Side-chain replacements in a minibinder against Trm112

A phenylalanine in a loop near the C terminus, followed by a pair of leucines, is the landmark of this site on the fungal (leotiomyceta) methyltransferase subunit Trm112. The site also takes in the target's N-terminal helix and nearby helices and loops. Nothing here is measured in a laboratory: structures and outcomes alike are computed.

Target sequence: MKLLTLNFLTCAVKSCKSTSASFPLHPKDCELVSDTLKSDPKLLFNILPRLDWSALSTTASELGFPGLPPSAPTKEELEANEKLFHDLHTLLLETHISEGSLVCANCGHSYKIKEGIANFLLPNHLV

Starting binder: QVEFLKELAKKFTEEDWETVIKKISKYYPELKKKANFDFENFDESELLAVASILIDVLIKRSQ

Predicted structure:
Amino acid sequence: MKLLTLNFLTCAVKSCKSTSASFPLHPKDCELVSDTLKSDPKLLFNILPRLDWSALSTTASELGFPGLPPSAPTKEELEANEKLFHDLHTLLLETHISEGSLVCANCGHSYKIKEGIANFLLPNHLV
Amino acid sequence: QVEFLKELAKKFTEEDWETVIKKISKYYPELKKKANFDFENFDESELLAVASILIDVLIKRSQ
């Protein structure tokens, strides 16, 4: 599962609905792998405005990547800074979790990740 | 999240949906019956599972 994907996922336990602590899910004991993707500036430019940047900064730091910019860079900033573009492409698009868990800060539910696949399905009484 | 998934899904071709259905059948076979993707009828865990797949398919293409 990609680090980018984590920024769009909220805890699915029904008691967590409309609770701020249900987002983001927090990586725990995660193993990371890198997968080479063809560079696509349009994809990155389209996704950046949709990100919760503070949540991204939090989860990236928890995965060992502190030092993201304080706010989402603009298209102009990325076009002017090849290193920044490359670092975000690598982190957001090429970095994924192969093993580990995602933990809700509100209810403590742990979503296990095995072979890059998370178990997001919950029993009916929790949803 | 439902509104985000609807907007994301609008950008998908028929080939993208074939890939999504293949991944759902492999990783979340319980969702196979809901392959029409009427997200208003999905519970939060089903939305979470589908979101993870749609984002993965989007990232792997140049669109």
């Amino acid at each position: 599962m990609k680090l980018l994907t984590l920024n769009f996922l909220t805890c699915a336990v029904k008691s967590c609905k409309s609770t701020s602590a249900s987002f983001p899910l927090h990586p725990k004991d995660c193993e990371l792998v890198s997968d080479t993707l063809k560079s696509d500036p349009k994809l990155l430019f389209n996704i950046l405005p949709r990100l919760d940047w503070s949540a991204l900064s939090t989860t990236a730091s928890e995965l060992g990547f502190p030092g993201l910019p304080p706010s989402a860079p603009t298209k102009e900033e990325l076009e002017a800074n090849e290193k920044l573009f490359h670092d975000l492409h690598t982190l957001l698009l090429e970095t994924h979790i192969s093993e580990g868990s995602l933990v809700c800060a509100n209810c403590g539910h742990s979503y296990k990740i095995k072979e890059g696949i998370a178990n997001f399905l919950l029993p009916n009484h929790l949803v | 999240q439902v509104e985000f998934l609807k907007e994301l899904a609008k950008k998908f071709t028929e080939e993208d949906w074939e890939t999504v259905i293949k991944k759902i059948s492999k990783y979340y076979p319980e969702l196979k019956k809901k392959a029409n993707f009427d997200f208003e009828n999905f519970d939060e865990s089903e939305l979470l599972a589908v979101a993870s797949i749609l984002i993965d398919v989007l990232i792997k293409r140049s669109q």

The 63-residue binder has three helices, the third lying along the site. Each mutant is made from, and compared with, the best design so far, called the incumbent. Replacements always refer to the binder.

1. Q1E acidifies the binder's first residue, which grazes target F8 and T10, and I59A shortens a helix 3 side chain resting on target K2, L4 and L93. Once both are made, the binder is predicted to grip more loosely than the incumbent. No reliable complex emerges. Lost hydrophobic bulk at 59 is a plausible cause, though the new charge may contribute.

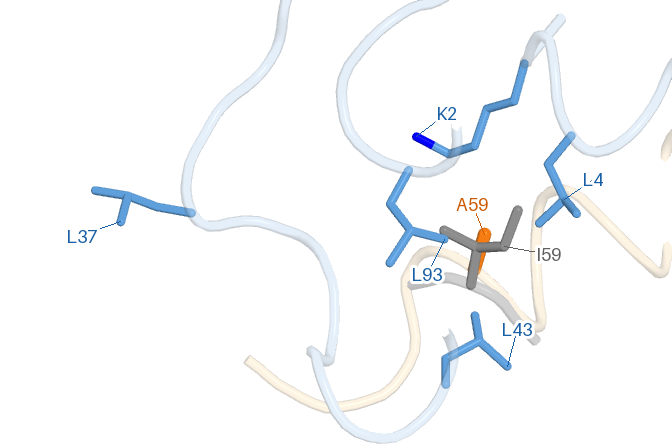
Binder replacement I59A near target K2, L4 and L93, with the old side chain gray, the new one orange and target residues blue. Throughout, dashed lines are the polar contacts of just the one model drawn; the text follows the consensus of the predictions, so the two can differ.

2. L48V shortens a helix 3 leucine lying against target L9 and F120, while K60W replaces a lysine with no lasting target contact. With these in the sequence, predicted affinity is essentially unchanged, and the incumbent stays. V48 keeps both partners and adds target A12, while W60 finds none. Leucine's full length seems dispensable here.

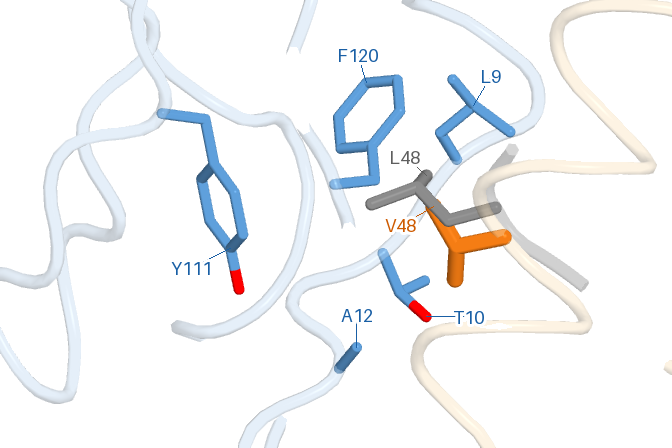
L48V beside target L9, A12 and F120.

3. F4Y adds a hydroxyl to the helix 1 ring that meets target F8 and R50, and A51V enlarges a helix 3 residue brushing target L9. If these replacements are made, predicted binding goes down. The binder has no dependable placement. A buried hydroxyl or a β-branched residue within the helix could be responsible, and this mutant cannot distinguish them.

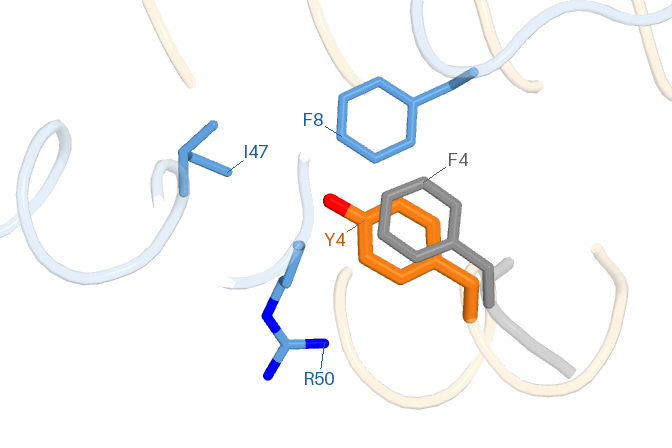
F4Y among target F8, I47 and R50.

4. S45K lengthens a serine early in helix 3 that touches target L121 and L122. With it, modelled binding comes out about equal to the incumbent's, and the lysine is not kept. K45 reaches target V127 instead, and binder D56 gains a salt bridge with target K2. The new contacts may offset the old.

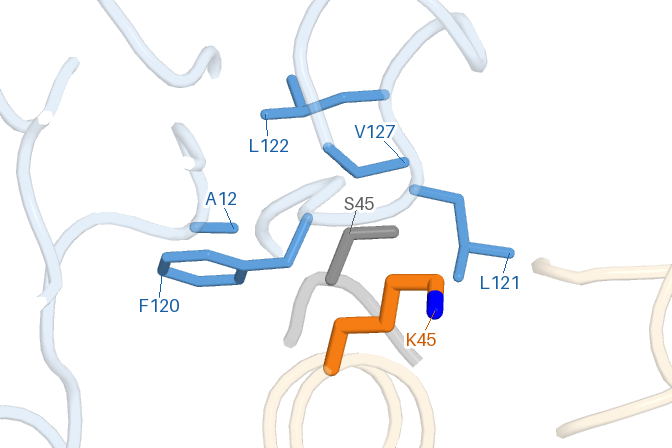
S45K near target L121, L122 and V127.

5. S45A instead strips the hydroxyl from that serine beside target L121 and L122. Set against the incumbent, this mutant is predicted to bind more weakly. It settles into no credible arrangement. Perhaps alanine offers neither serine's polarity nor lysine's reach, but the contacts do not settle the matter.

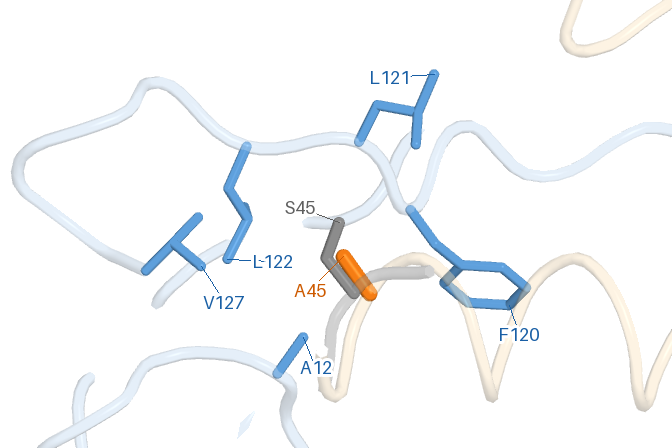
S45A near target F120, L121 and L122.

6. S45A returns alongside D43S, in a loop residue touching target V127, and A51M, at the alanine skirting target L9. Once all three are made, the expected grip is looser than the incumbent's. The complex is again uncertain. Since S45A does this alone, little can be inferred about its companions.

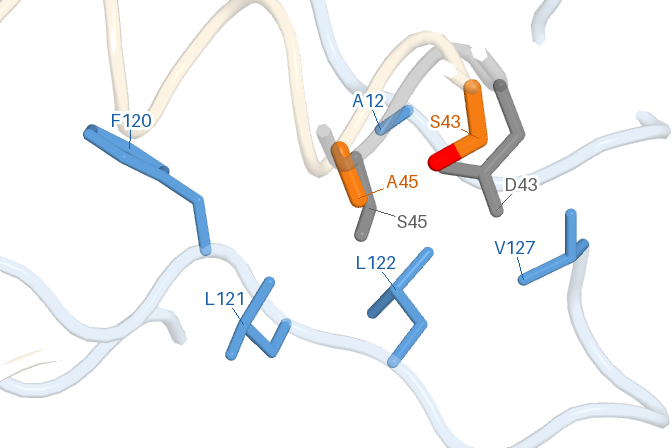
S45A and D43S near target L121, L122 and V127.

7. E30Q neutralizes a loop residue against target L121, L58M alters a helix 3 residue without a persistent partner, and I59L reshapes the contact with target K2, L4 and L93. With these in place, computed affinity is much the same, and none is retained. Q30 still meets L121, M58 skims target I47, and L59 keeps K2 and L4 but loses L93. Position 59 apparently tolerates another hydrophobe of equal size.

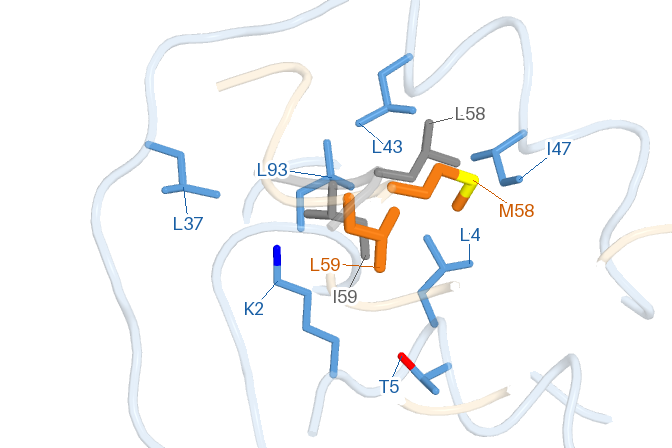
I59L and L58M near target K2, L4, I47 and L93.

8. L48N puts a polar amide in place of the leucine against target L9 and F120. If this replacement is made, predicted binding rises sharply, and the mutant becomes the incumbent. N48 preserves both contacts and hydrogen-bonds to the backbone of target T10. Binder F4 also gains target I47, and binder I55 gains target L4. Loops often leave backbone groups unpaired, and asparagine probably satisfies one that neither leucine nor valine can, without crowding its neighbours.

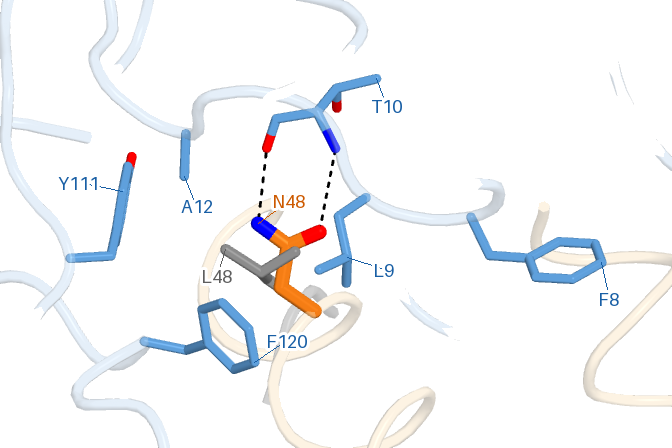
L48N beside target L9, T10 and F120.

9. E44Y replaces a helix 3 glutamate that hydrogen-bonds to target T10 and touches A12, and S45K again replaces the serine against target L121 and L122. With the pair, modelled binding comes out weaker than the incumbent's. Y44 meets target A12 and K17 but loses the hydrogen bond, while K45 shifts to A12. Because S45K was neutral earlier, the lost bond is the likelier cause, although the background now differs.

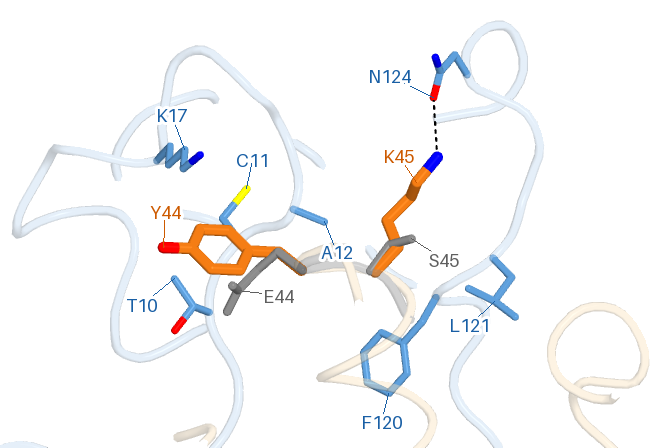
S45K and E44Y near target T10, A12, K17 and L121.

10. E30Q and L31A alter adjacent loop residues that both lean on target L121. Against the incumbent, this mutant is expected to bind more weakly. Q30 holds its contact, but A31 falls out of reach. Binder F4 loses target I47 and binder D43 loses target V127, although binder Y28 gains target I117. As E30Q appeared in a neutral mutant, suspicion falls on L31A, which may leave the loop poorly supported.

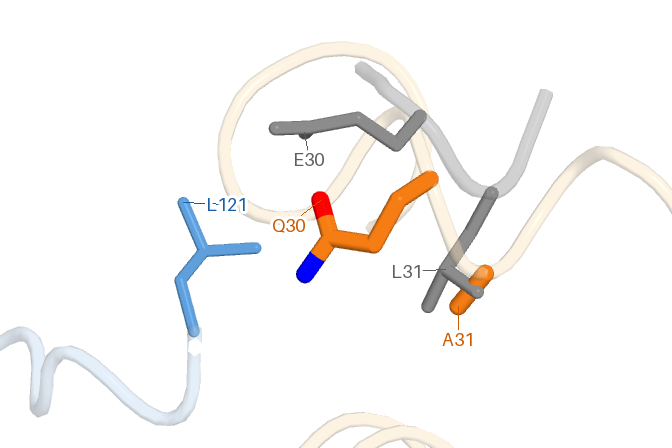
E30Q and L31A beside target L121.

11. E7Q removes the helix 1 charge that pairs with target R50, and Y27K replaces a helix 2 ring lying on target I117. Once these are made, the binder is predicted to grip about as tightly as the incumbent, which stands. Q7 hydrogen-bonds to R50, and both K27 and binder Y28 touch I117. Each substitute seemingly does enough of the old job, lysine through its aliphatic stem.

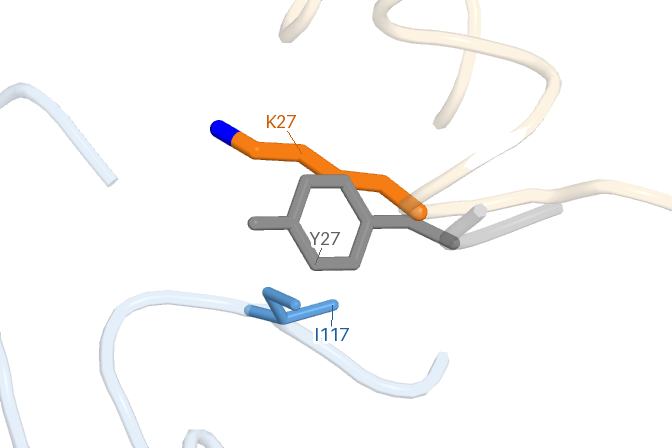
Y27K beside target I117.

12. K60H changes the unengaged lysine late in helix 3, and S62N replaces a tail serine hydrogen-bonded to target D40. With both in the sequence, predicted affinity is higher, and this mutant becomes the incumbent. H60 rests against target L37, while N62 only grazes target K38 and D40. The histidine may supply a contact that lysine and tryptophan miss, but neither replacement is tested alone.

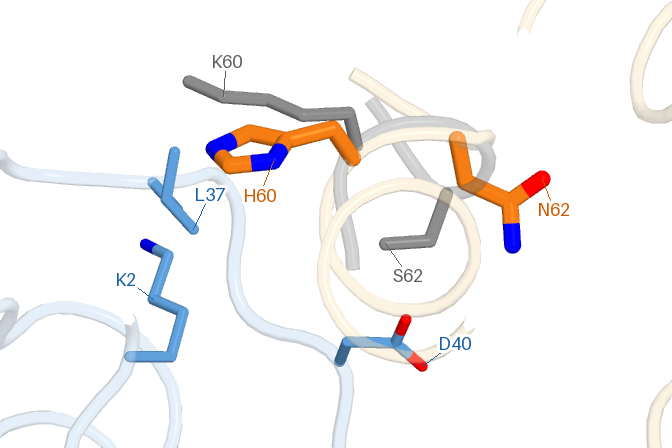
S62N and K60H near target L37 and D40.

13. N48Y substitutes a large ring for the asparagine that touches target L9 and F120 and bonds to the T10 backbone. If it is made, predicted binding drops steeply. Y48 retains those interactions and adds packing with target T10 and A12, yet binder F4, S45 and S52 lose target I47, L121 and F120 respectively. The ring probably props the surfaces apart, so the hydrogen bond seems to help only from a compact side chain.

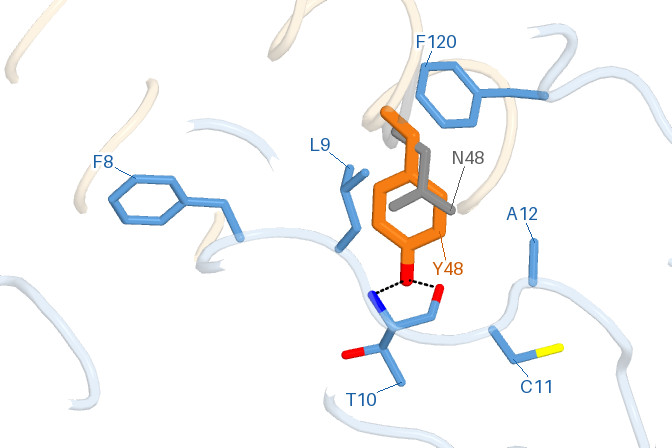
N48Y among target L9, T10, A12 and F120.

14. Three replacements fall in mid-helix 3: A49M at a contact with target L121, A51M at a position currently without a steady partner, and S52T at a contact with target F120. With them, modelled binding comes out stronger, and all three enter the incumbent. M49 spans target F120 and L121, M51 covers F8 and L9, and T52 turns to T5. Binder S45 gains a hydrogen bond to the F120 backbone, while binder Y28 and L31 leave L121 and binder D43 leaves V127. Flexible methionines plausibly fill hydrophobic gaps, though the credit belongs to the set.

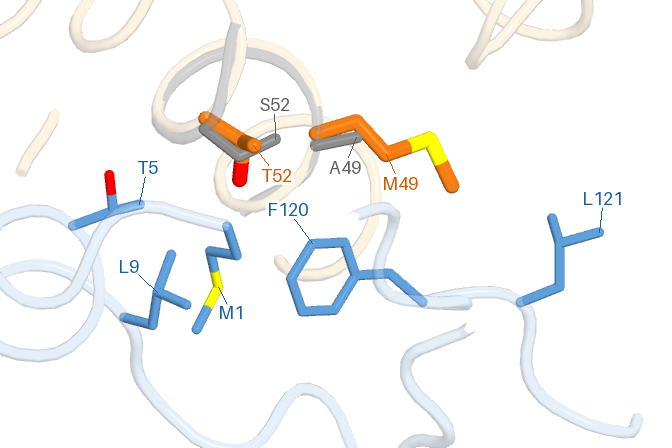
S52T and A49M near target T5, F120 and L121.

15. I55R introduces a charge at the helix 3 isoleucine seated on target L4, T5 and F8. Compared with the incumbent, this mutant is predicted to bind far more weakly. No trustworthy complex forms in the model. Arginine is long and costly to desolvate, and this largely nonpolar patch probably offers it neither room nor a partner.

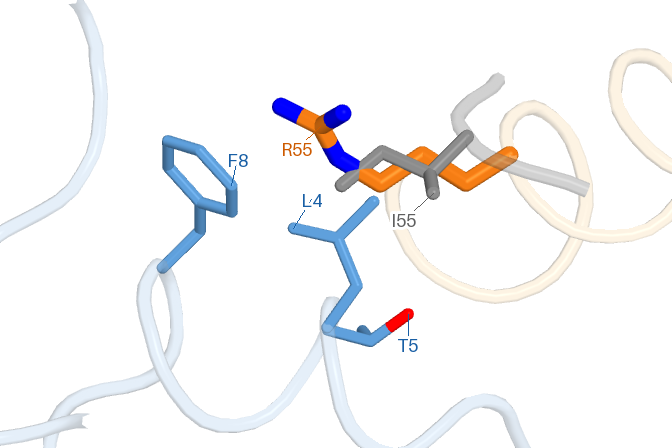
I55R against target L4, T5 and F8.

16. E7K reverses the charge of the glutamate salt-bridged to target R50. Once it is made, the expected grip is about as tight as the incumbent's, and E7 stays. K7 sits near the like-charged arginine, while binder T52 loses target T5 and binder I59 loses target L4. Together with E7Q, this suggests that the salt bridge contributes little, perhaps because water screens it.

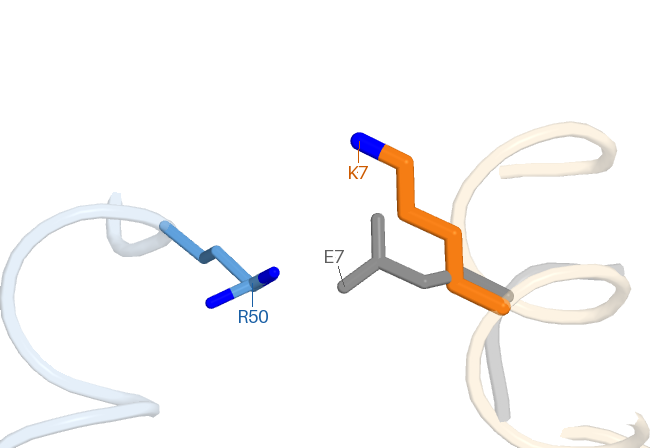
E7K beside target R50.

17. S45F replaces the serine that now touches target F120 and bonds to its backbone. With phenylalanine in the sequence, computed affinity is roughly unchanged, so the serine remains. F45 trades those interactions for target V127. As with the lone lysine replacement, a longer side chain may compensate by reaching the target's C terminus.

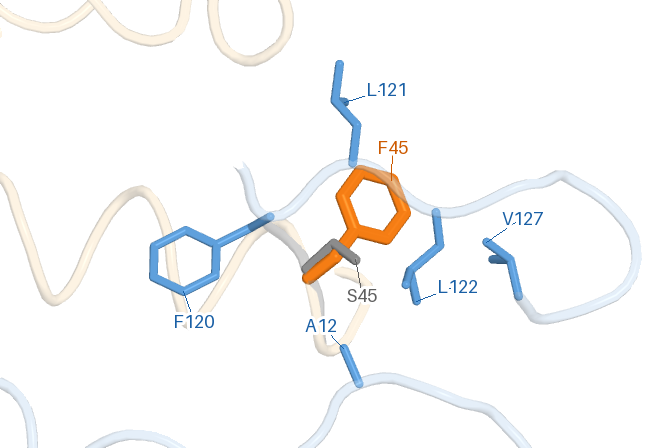
S45F near target F120 and V127.

The best design overall is mutant 14, carrying L48N, A49M, A51M, S52T, K60H and S62N. It is predicted to bind far better than the starting design, with a confidently modelled interface.

Final binder: QVEFLKELAKKFTEEDWETVIKKISKYYPELKKKANFDFENFDESELNMVMTILIDVLIHRNQ

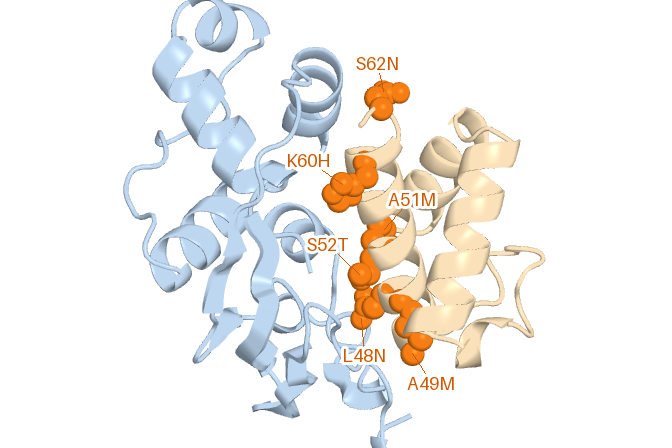
The final complex, with the target pale blue, the binder pale orange and side chains that differ from the start as orange spheres.

The predictions favor a binder whose third helix combines hydrophobic packing with hydrogen bonds to the target's loops. The clearest preference is a compact amide at binder position 48, between target L9 and F120 and bonded to the T10 backbone. Around it, they favor methionines at 49 and 51, taken together with T52, to cover target F120, L121, F8 and L9. Binder 55 needs a hydrophobe such as isoleucine against target L4, T5 and F8, and 59 appears to need isoleucine or leucine by target L4. Less certainly, they support keeping binder F4 against target F8, E44 bonded to target T10, L31 in the loop, and H60 by target L37, paired with N62.

Binder positions 7, 27 and 30 look permissive, and 45 accepts serine, lysine or phenylalanine. The predictions argue against alanine at 45 and, most strongly, against a bulky ring at 48 or an arginine at 55.